Designing a nanobody against an SRPBCC family protein

This site posed a problem of mixed chemistry. A nanobody had to cover small hydrophobic side chains on helices, strands and loops while also accommodating the charged and polar groups beside them, which are costly to bury without a partner. The target was an SRPBCC family protein from Streptomycetaceae, possibly a single domain of it. All structures and outcomes here were model predictions, and none was tested experimentally.

Target sequence: MTSSRHTLTRSVVLPAAPADVWSAIGDFHGLGDWHPYVPPSTTDAEDDGIRVFTVEGKVVAREKLLAPVLGVEDHAAYTYTVLDPMLPIADYVATLAVRPHAEGSEVVWSARYESTEEAAAQVEAVFGDGTYGTGLAALQAKFG

Starting nanobody: EVQLVESGGGLVQAGGSLRLSCVASGILDFGSVLAWYRQPPGNERDWVATIWLRRTYYADSVKGRFTVSRDNAKNTLYLQMNSLEPEDTATYYCWDSKREIWGQGTLVTVSS

Predicted starting complex, target first:
């Protein structure tokens, strides 16, 4: 019954340079260009930092870009929040990042949020495996 | 104003099957996350299965044995439970994210 802070992380190592990987994934509005489960988004009419996802005529997710993290030594990232979340979570903040790795690049997709313990299991399955895991696997196929 | 009513629970032998239904008194939104949770006697509520945008997700403990589905024409969410184990004994609840509502629950008892 009690809500607490949780974290979520998925990662993959890719045999490509960080700049090449970021060129493919670094556009906040371009998630649907590379993620197999995510449709192309539209940009909110009043806030160009919001990406809007629609499936079969229904808005199913809205996400707001927070400040991007400027790259240092081939590190790059952006951070965003989920508006009106469809899962029983609060204060969800996610980061998609690329950093150098000995074998090329490491992509880390992570989040922190508040929820109950039982809801966190749902978040791990739906966002963790379903969104983050699937997207990172697609990058592995693309660059690997 | 919209209510969810679970049914289909009962007593079943280990290895058996049951199908639970969750009927909504109004239209289930396509974009809603619909889920089954369960509360074993004397324990915390656990997430079981979710259906969202035609994709399904399962807790590790039920993968391969349970199947969640929905029938939009009947405003009904289903949980097909196969190969039941005594550890599956619990009250099962359905949940609709858009309305943030729960059903009243249906008891499943799996005897060894």
């Amino acid at each position: 019954m009690t809500s607490s802070r949780h974290t979520l992380t998925r990662s993959v190592v890719l045999p490509a340079a960080p700049a090449d990987v970021w060129s493919a994934i670094g556009d906040f509005h371009g998630l649907g260009d590379w993620h197999p489960y995510v449709p192309p988004s539209t940009t909110d009419a009043e806030d160009d930092g919001i990406r809007v996802f629609t499936v079969e005529g229904k808005v199913v997710a809205r996400e707001k870009l927070l400040a991007p993290v400027l790259g240092v030594e081939d590190h790059a990232a952006y951070t965003y929040t989920v508006l009106d979340p469809m899962l029983p979570i609060a204060d969800y903040v996610a980061t998609l990042a690329v950093r150098p790795h000995a074998e090329g690049s490491e992509v880390v997709w992570s989040a922190r949020y508040e929820s109950t313990e039982e809801a966190a299991a749902q978040v791990e399955a739906v966002f963790g495996d379903g969104t983050y895991g699937t997207g990172l696997a697609a990058l592995q196929a693309k660059f690997g | 104003e919209v209510q969810l009513v679970e049914s289909g629970g009962g007593l079943v032998q280990a290895g058996g099957s049951l199908r639970l239904s969750c009927v909504a008194s109004g239209i289930l939104d396509f974009g809603s996350v619909l889920a089954w949770y369960r509360q074993p006697p004397g324990n915390e509520r656990d997430w079981v299965a979710t259906i969202w945008l035609r994709r399904t997700y399962y807790a590790d403990s039920v993968k391969g044995r349970f199947t969640v589905s929905r029938d939009n024409a009947k405003n009904t969410l289903y949980l097909q439970m196969n190969s039941l184990e005594p550890e599956d004994t619990a009250t099962y609840y359905c949940w609709d994210s858009k309305r943030e509502i729960w059903g009243q629950g249906t008891l499943v008892t799996v005897s060894s």

Numbering runs sequentially along each chain rather than following an antibody scheme. Every replacement was in the nanobody. Each round was made from and compared with the running best, initially the starting design.

1. F30Y/G31V/T50Q/K98S touched all the CDRs. F30 had rested against target V55 and E56, G31 had grazed target V60 and M86, T50 had hydrogen-bonded to target Q122, and K98 had lain against target M86. Once these were introduced, the nanobody became a far weaker predicted binder. No reliable pose emerged. Lengthening T50 may have misplaced its hydrogen bond, but the replacements could not be judged separately.

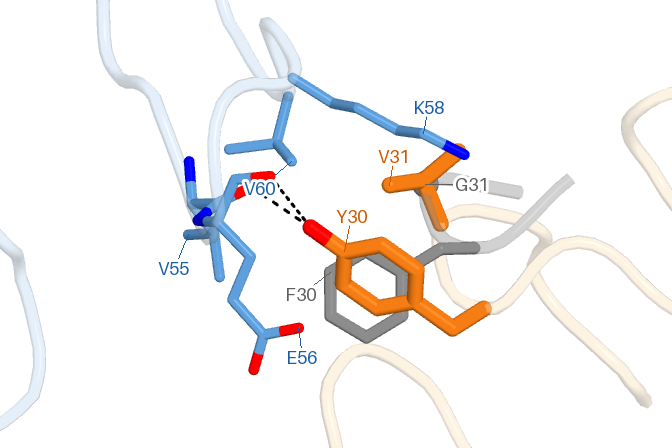
F30Y and G31V near target V55, E56, K58 and V60, with old side chains gray, new ones orange and target residues blue. Here and below, any dashes link polar atoms that lie close in one sampled model; the text counts only contacts that most of the models share.

2. R54H/R55P/Y57M/K98V fell mostly in CDR2. R54 had formed a salt bridge with target E56, R55 had leaned on target Y37, Y57 had covered target A125 and V126, and K98 had met target M86. Incorporating the set sharply reduced predicted affinity and left the binding geometry uncertain. Removing so much positive charge, or forcing proline into the loop, could each have contributed.

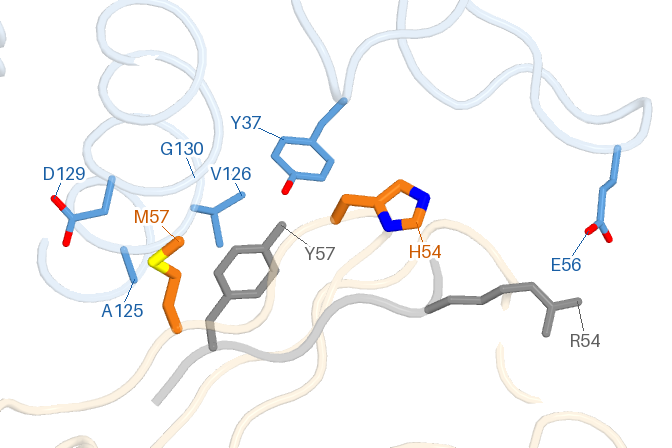
Y57M and R54H with target Y37, E56, A125, V126, D129 and G130.

3. W52M/S97M put methionine into CDR2 and CDR3. W52 had sat against target V126, and S97 had hydrogen-bonded to the backbone of target M86. Basically, the pair pushed predicted binding far downward, with no trustworthy complex to inspect. Methionine lacks serine's hydroxyl and needs more room, a possible problem beside the target loop.

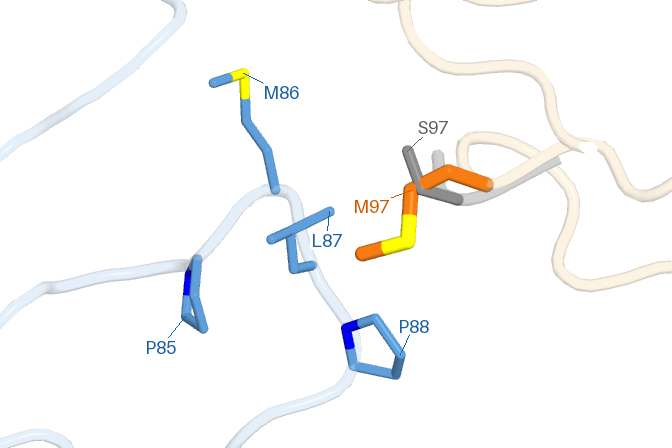
S97M beside target P85, M86, L87 and P88.

4. S32H/S97R enlarged serines in CDR1 and CDR3. S32 had only brushed target M86, while S97 had hydrogen-bonded to its backbone. The prediction flagged a large affinity loss. H32 found no lasting contact, although R97 lay against target M86 and L87 and hydrogen-bonded to the backbone from P85 to L87. Those contacts did not explain the loss, and the starting design remained the running best.

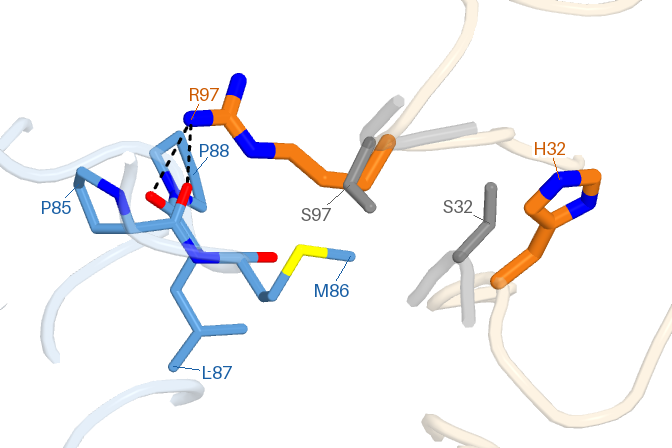
S97R and S32H beside target P85, M86, L87 and P88.

5. F30V/Y57F trimmed aromatic residues in CDR1 and CDR2. F30 had contacted target V55 and E56, and Y57 had covered target A125 and V126. Once both were introduced, the nanobody became a tighter predicted binder and the new running best. V30 met target K58, while F57 kept the helix contacts and added target G130. Nanobody R55 also settled against G130 and hydrogen-bonded to its backbone, though W52 lost target V126. Dropping the hydroxyl perhaps let the ring fit this nonpolar patch more closely, but V30 may have contributed too.

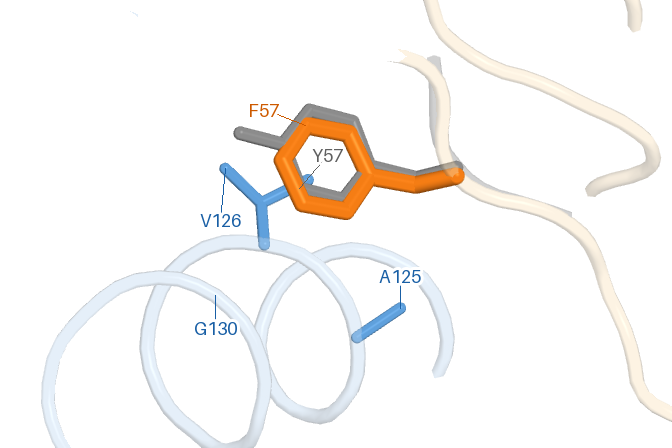
Y57F against target A125, V126 and G130.

6. G31R/V33T/W52F/F57Y spanned CDR1 and CDR2. G31 had skimmed target V60, V33 had contacted target M86 and L87, W52 had rested on M86, and F57 had covered target A125, V126 and G130. Incorporating these greatly reduced predicted affinity. Yet R31 reached target V55, K58 and V60 and formed a salt bridge with E56, T33 hydrogen-bonded to the M86 backbone, and F52 and Y57 kept their predecessors' contacts. The contacts offered no clear explanation, though burying extra polar groups might have been costly.

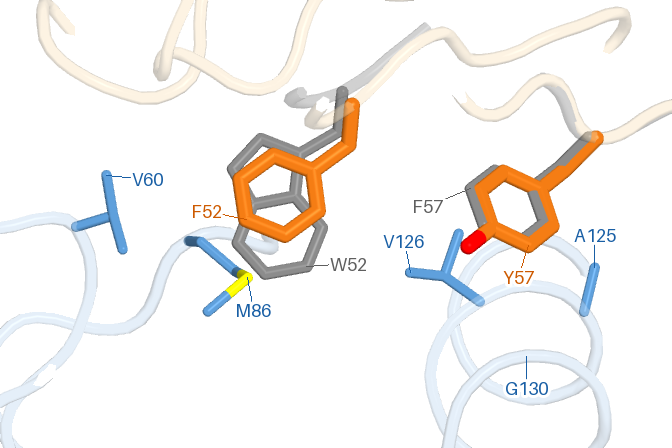
F57Y and W52F with target V60, M86, A125, V126 and G130.

7. D29N/T50K altered charge in CDR1 and CDR2. D29 had formed a salt bridge with target K58, while T50 had hydrogen-bonded to target Q122 and touched V126. Basically, this drove predicted binding steeply downward, and no dependable pose was found. Asparagine could not preserve the charge pair, and lysine was probably too long for threonine's place against the helix.

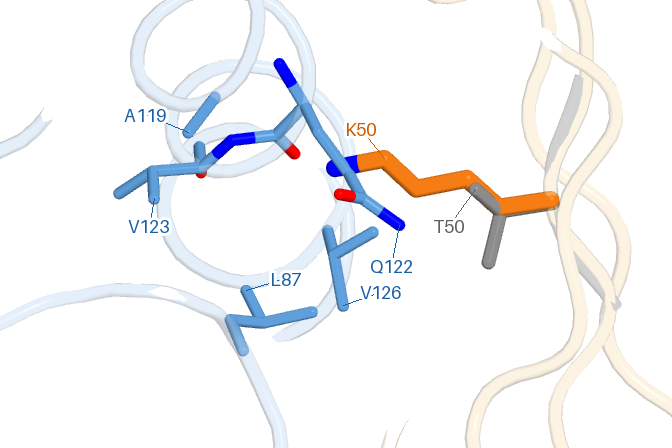
T50K, overlaid on the earlier design's pose, with target L87, A119, Q122, V123 and V126.

8. W52V/K98R shrank a CDR2 side chain and swapped a basic one in CDR3. W52 had rested on target M86, and K98 had only grazed target V59. The prediction flagged an affinity gain, making this the running best. V52 just brushed target M86 and V126, while R98 lay against M86 and hydrogen-bonded to the backbone of target V60. Nanobody D29 and V30 gained packing against target K58 and E56 respectively, and V33 lost target L87. Arginine's reach to the strand may have helped, as may the reduced bulk at 52.

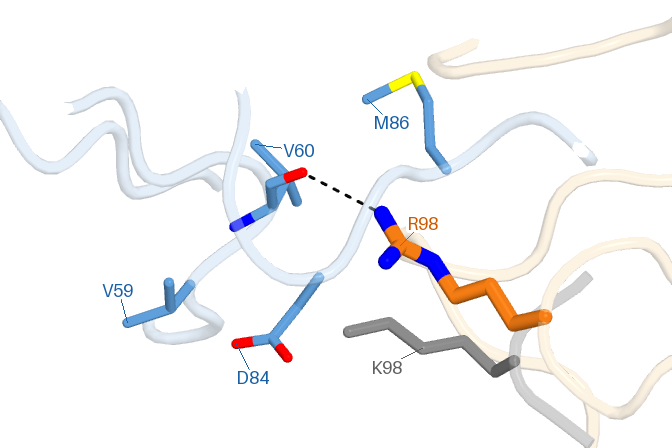
K98R with target V59, V60, D84 and M86.

9. D29Q/V30R/T50W/W95I spanned all the CDRs. D29 had paired with target K58, V30 had contacted target V55 and E56, T50 had engaged target Q122 and V126, and W95 had rested on target P88. Once these were introduced, the nanobody became a much weaker predicted binder with no settled pose. Losing the salt bridge and crowding the helix with tryptophan were both plausible causes.

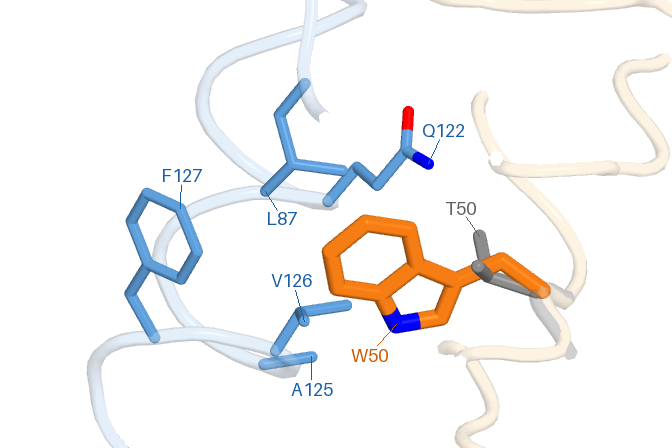
T50W, overlaid on the earlier design's pose, with target L87, Q122, A125, V126 and F127.

10. V30H/G31W/T50S/R55Y brought rings into CDR1 and CDR2 and shortened T50. V30 had touched target V55 and E56, G31 had skimmed target K58 and V60, and T50 had engaged target Q122 and V126. R55 had contacted target Y37 and G130, hydrogen-bonding to the latter's backbone. Incorporating the set cut predicted affinity heavily, and the complex could not be placed reliably. Serine kept a hydroxyl but gave up threonine's methyl, and the rings may have been too bulky.

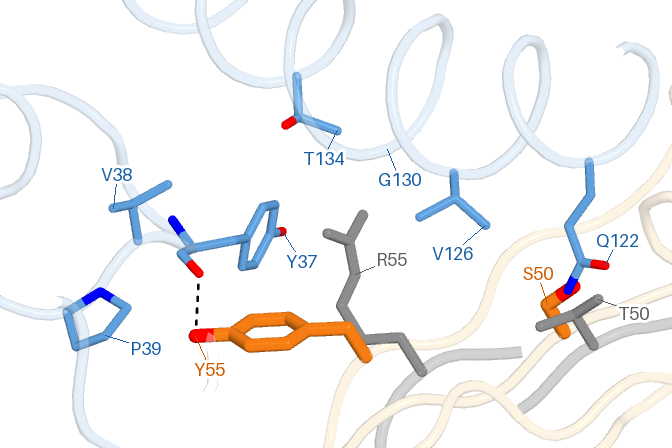
R55Y and T50S with target Y37, V38, P39, Q122, V126, G130 and T134.

11. G31F/R55H again placed rings in CDR1 and CDR2. G31 had lightly touched target K58 and V60, and R55 had spanned target Y37 and G130. Basically, the pair sent predicted binding far downward, without a credible pose. Histidine probably could not match arginine's reach to the G130 backbone, and phenylalanine may have overfilled the space by the strands.

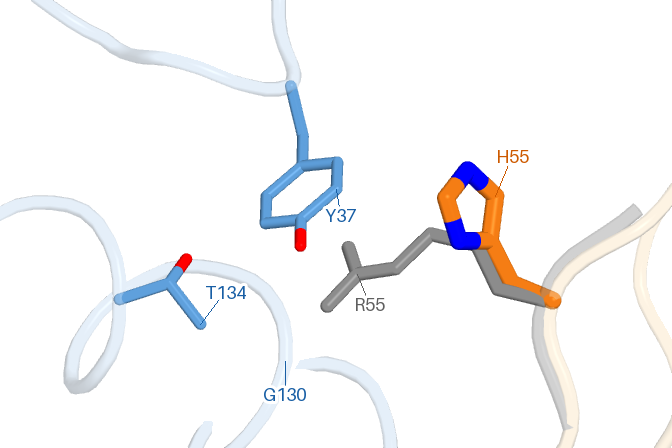
R55H, overlaid on the earlier design's pose, with target Y37, G130 and T134.

12. V33P/L53N replaced aliphatic residues in CDR1 and CDR2. V33 had contacted target M86, and L53 had lain against target V55 and V60. The prediction flagged a large affinity loss. The nanobody shifted, neither new residue held a lasting contact, and its framework Y37 lost the hydrogen bond to target Q122. Asparagine was plausibly a poor partner for the valines, though proline's share could not be separated.

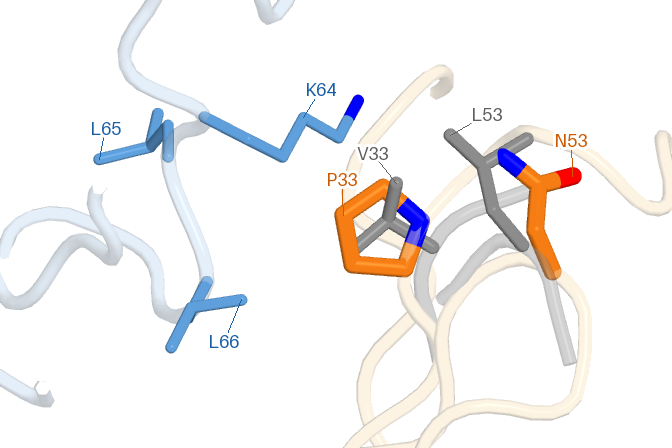
V33P and L53N, with the old nanobody overlaid on the new pose, and target K64, L65 and L66.

13. G31V/V33P/V52L/S97G touched all the CDRs. G31 had skimmed target K58 and V60, V33 had contacted target M86, V52 had brushed target M86 and V126, and S97 had grazed target M86, L87 and P88. Once these were introduced, the nanobody became a tighter predicted binder and the running best. V31 nestled against target V55, K58 and V60, P33 covered M86 and L87, and nanobody W95 gained L87. L52 and G97 made only glancing contact, while V30 lost target E56 and R98 lost its bond to target V60. Better nonpolar packing probably outweighed those losses. G31V and V33P had each appeared in a rejected set, so their value evidently depended on the accompanying changes.

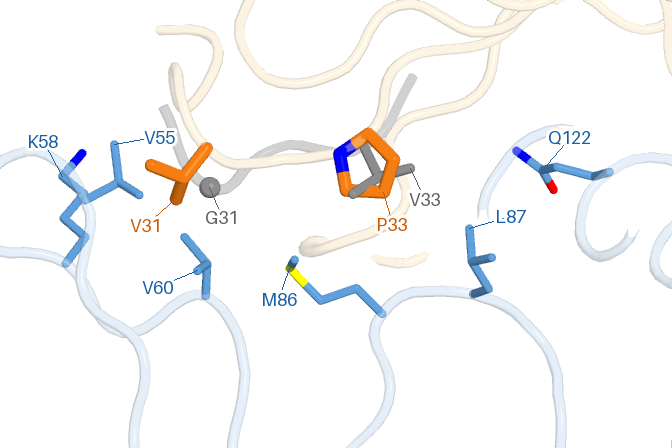
G31V and V33P with target V55, K58, V60, M86, L87 and Q122.

14. V31L/T50V/R55L/R98I put aliphatic replacements in every CDR. V31 had contacted target V55, K58 and V60, and T50, R55 and R98 had hydrogen-bonded to target Q122, the G130 backbone and the V59 backbone respectively. Incorporating these greatly reduced predicted affinity and yielded no reliable complex. None of the new side chains could make those hydrogen bonds, which likely mattered more than the added hydrophobicity.

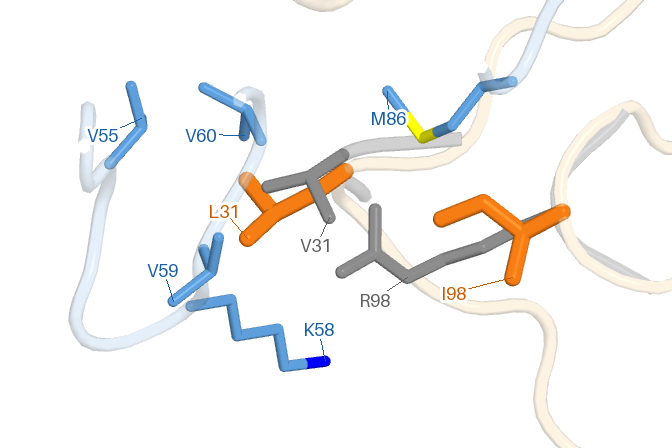
V31L and R98I, overlaid on the earlier design's pose, with target V55, K58, V59, V60 and M86.

15. L53P/R55Q/F57Y/G97F altered CDR2 and CDR3. L53 had touched target V55, R55 had spanned target Y37 and G130, F57 had covered target A125, V126 and G130, and G97 had grazed target M86. Basically, the set pushed predicted binding a long way downward and left the pose unresolved. Proline may have distorted CDR2, or the ring at 97 may have crowded the target loop.

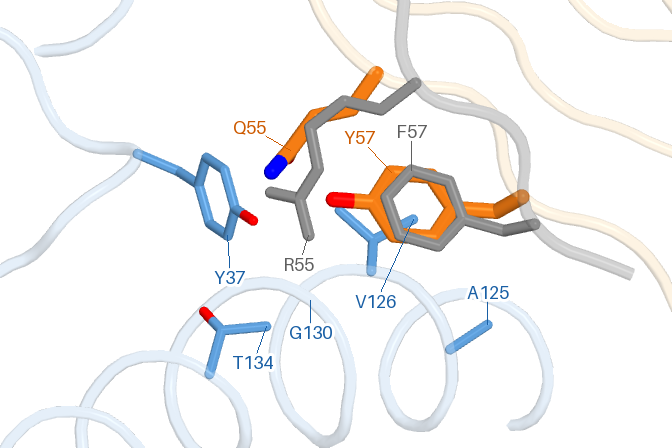
F57Y and R55Q with target Y37, A125, V126, G130 and T134.

16. D29W/F57S added a ring to CDR1 and removed one from CDR2. D29 had paired with target K58, and F57 had covered target A125, V126 and G130. The prediction flagged a large affinity loss, with no convincing pose. Tryptophan could not form the salt bridge, and serine was presumably too small and polar to cover the helix.

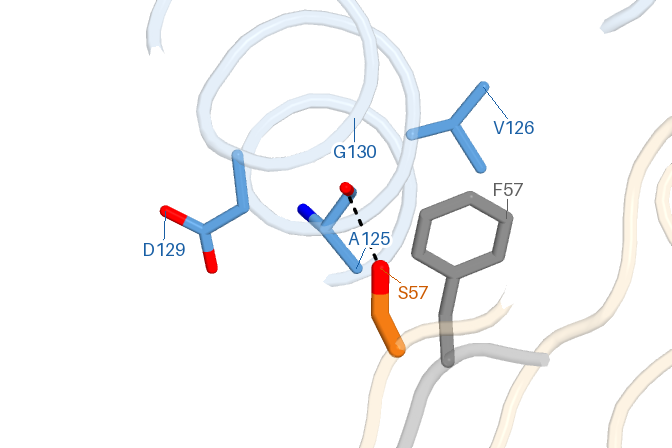
F57S with target A125, V126, D129 and G130.

17. V31A/A35Q/R55M/W95I involved all the CDRs. V31 had contacted target V55, K58 and V60, A35 had brushed target Q122, R55 had spanned target Y37 and G130, and W95 had covered target L87 and P88. Once these were introduced, the nanobody became a far weaker predicted binder with no dependable pose. Smaller side chains at 31 and 95 probably thinned the packing, and methionine could not replace arginine's hydrogen bond.

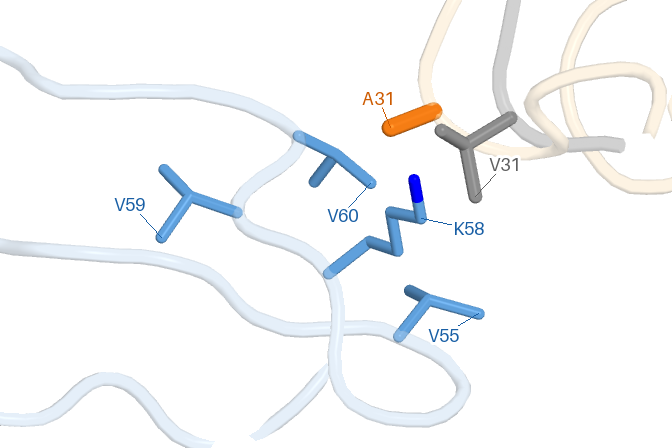
V31A with target V55, K58, V59 and V60.

The overall best came from round 13 and carried F30V/G31V/V33P/W52L/Y57F/S97G/K98R relative to the start. Its predicted binding was far better than the starting design's, and its interface was modelled with confidence.

Final nanobody: EVQLVESGGGLVQAGGSLRLSCVASGILDVVSPLAWYRQPPGNERDWVATILLRRTFYADSVKGRFTVSRDNAKNTLYLQMNSLEPEDTATYYCWDGRREIWGQGTLVTVSS

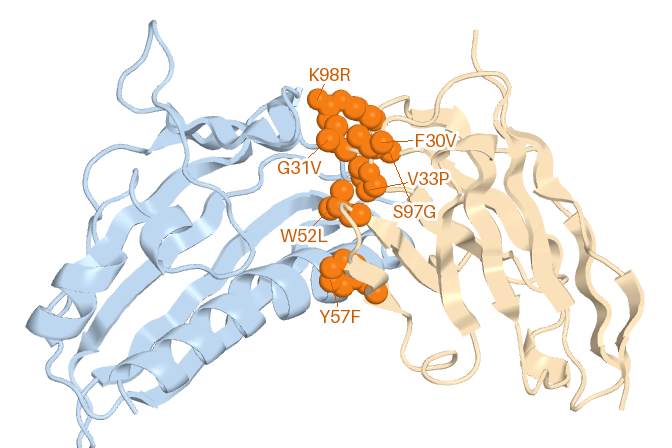
The final complex, with the target pale blue, the nanobody pale orange and side chains that differ from the start as orange spheres.

Overall, the predictions favored closely fitted nonpolar side chains, with polar groups placed where they had a partner. On the target's strands, that meant V31 against V55, K58 and V60, L53 against V55, and an acidic D29 paired with K58. On the target's loop, P33 covered M86 and L87, and the broad ring of W95 covered L87 and P88. R98 lay along target M86 and hydrogen-bonded to the V59 backbone.

Along the target's helical face, the predictions favored phenylalanine at 57 over A125, V126 and G130, threonine at 50 for Q122 and V126, and arginine at 55 for target Y37 and the G130 backbone. The nanobody's framework contributed too. Its Y37 touched target E118 and hydrogen-bonded to Q122, its R45 formed a salt bridge with E118, and its W47 covered target A121, Q122 and A125.

The predictions disfavored every set that replaced D29, T50, L53, R55 or W95, put a ring or arginine at 31, enlarged 97, or gave 57 a hydroxyl. Since replacements always came in groups, these were patterns rather than isolated effects. Extra salt bridges and hydrogen bonds alone did not guarantee better predicted binding.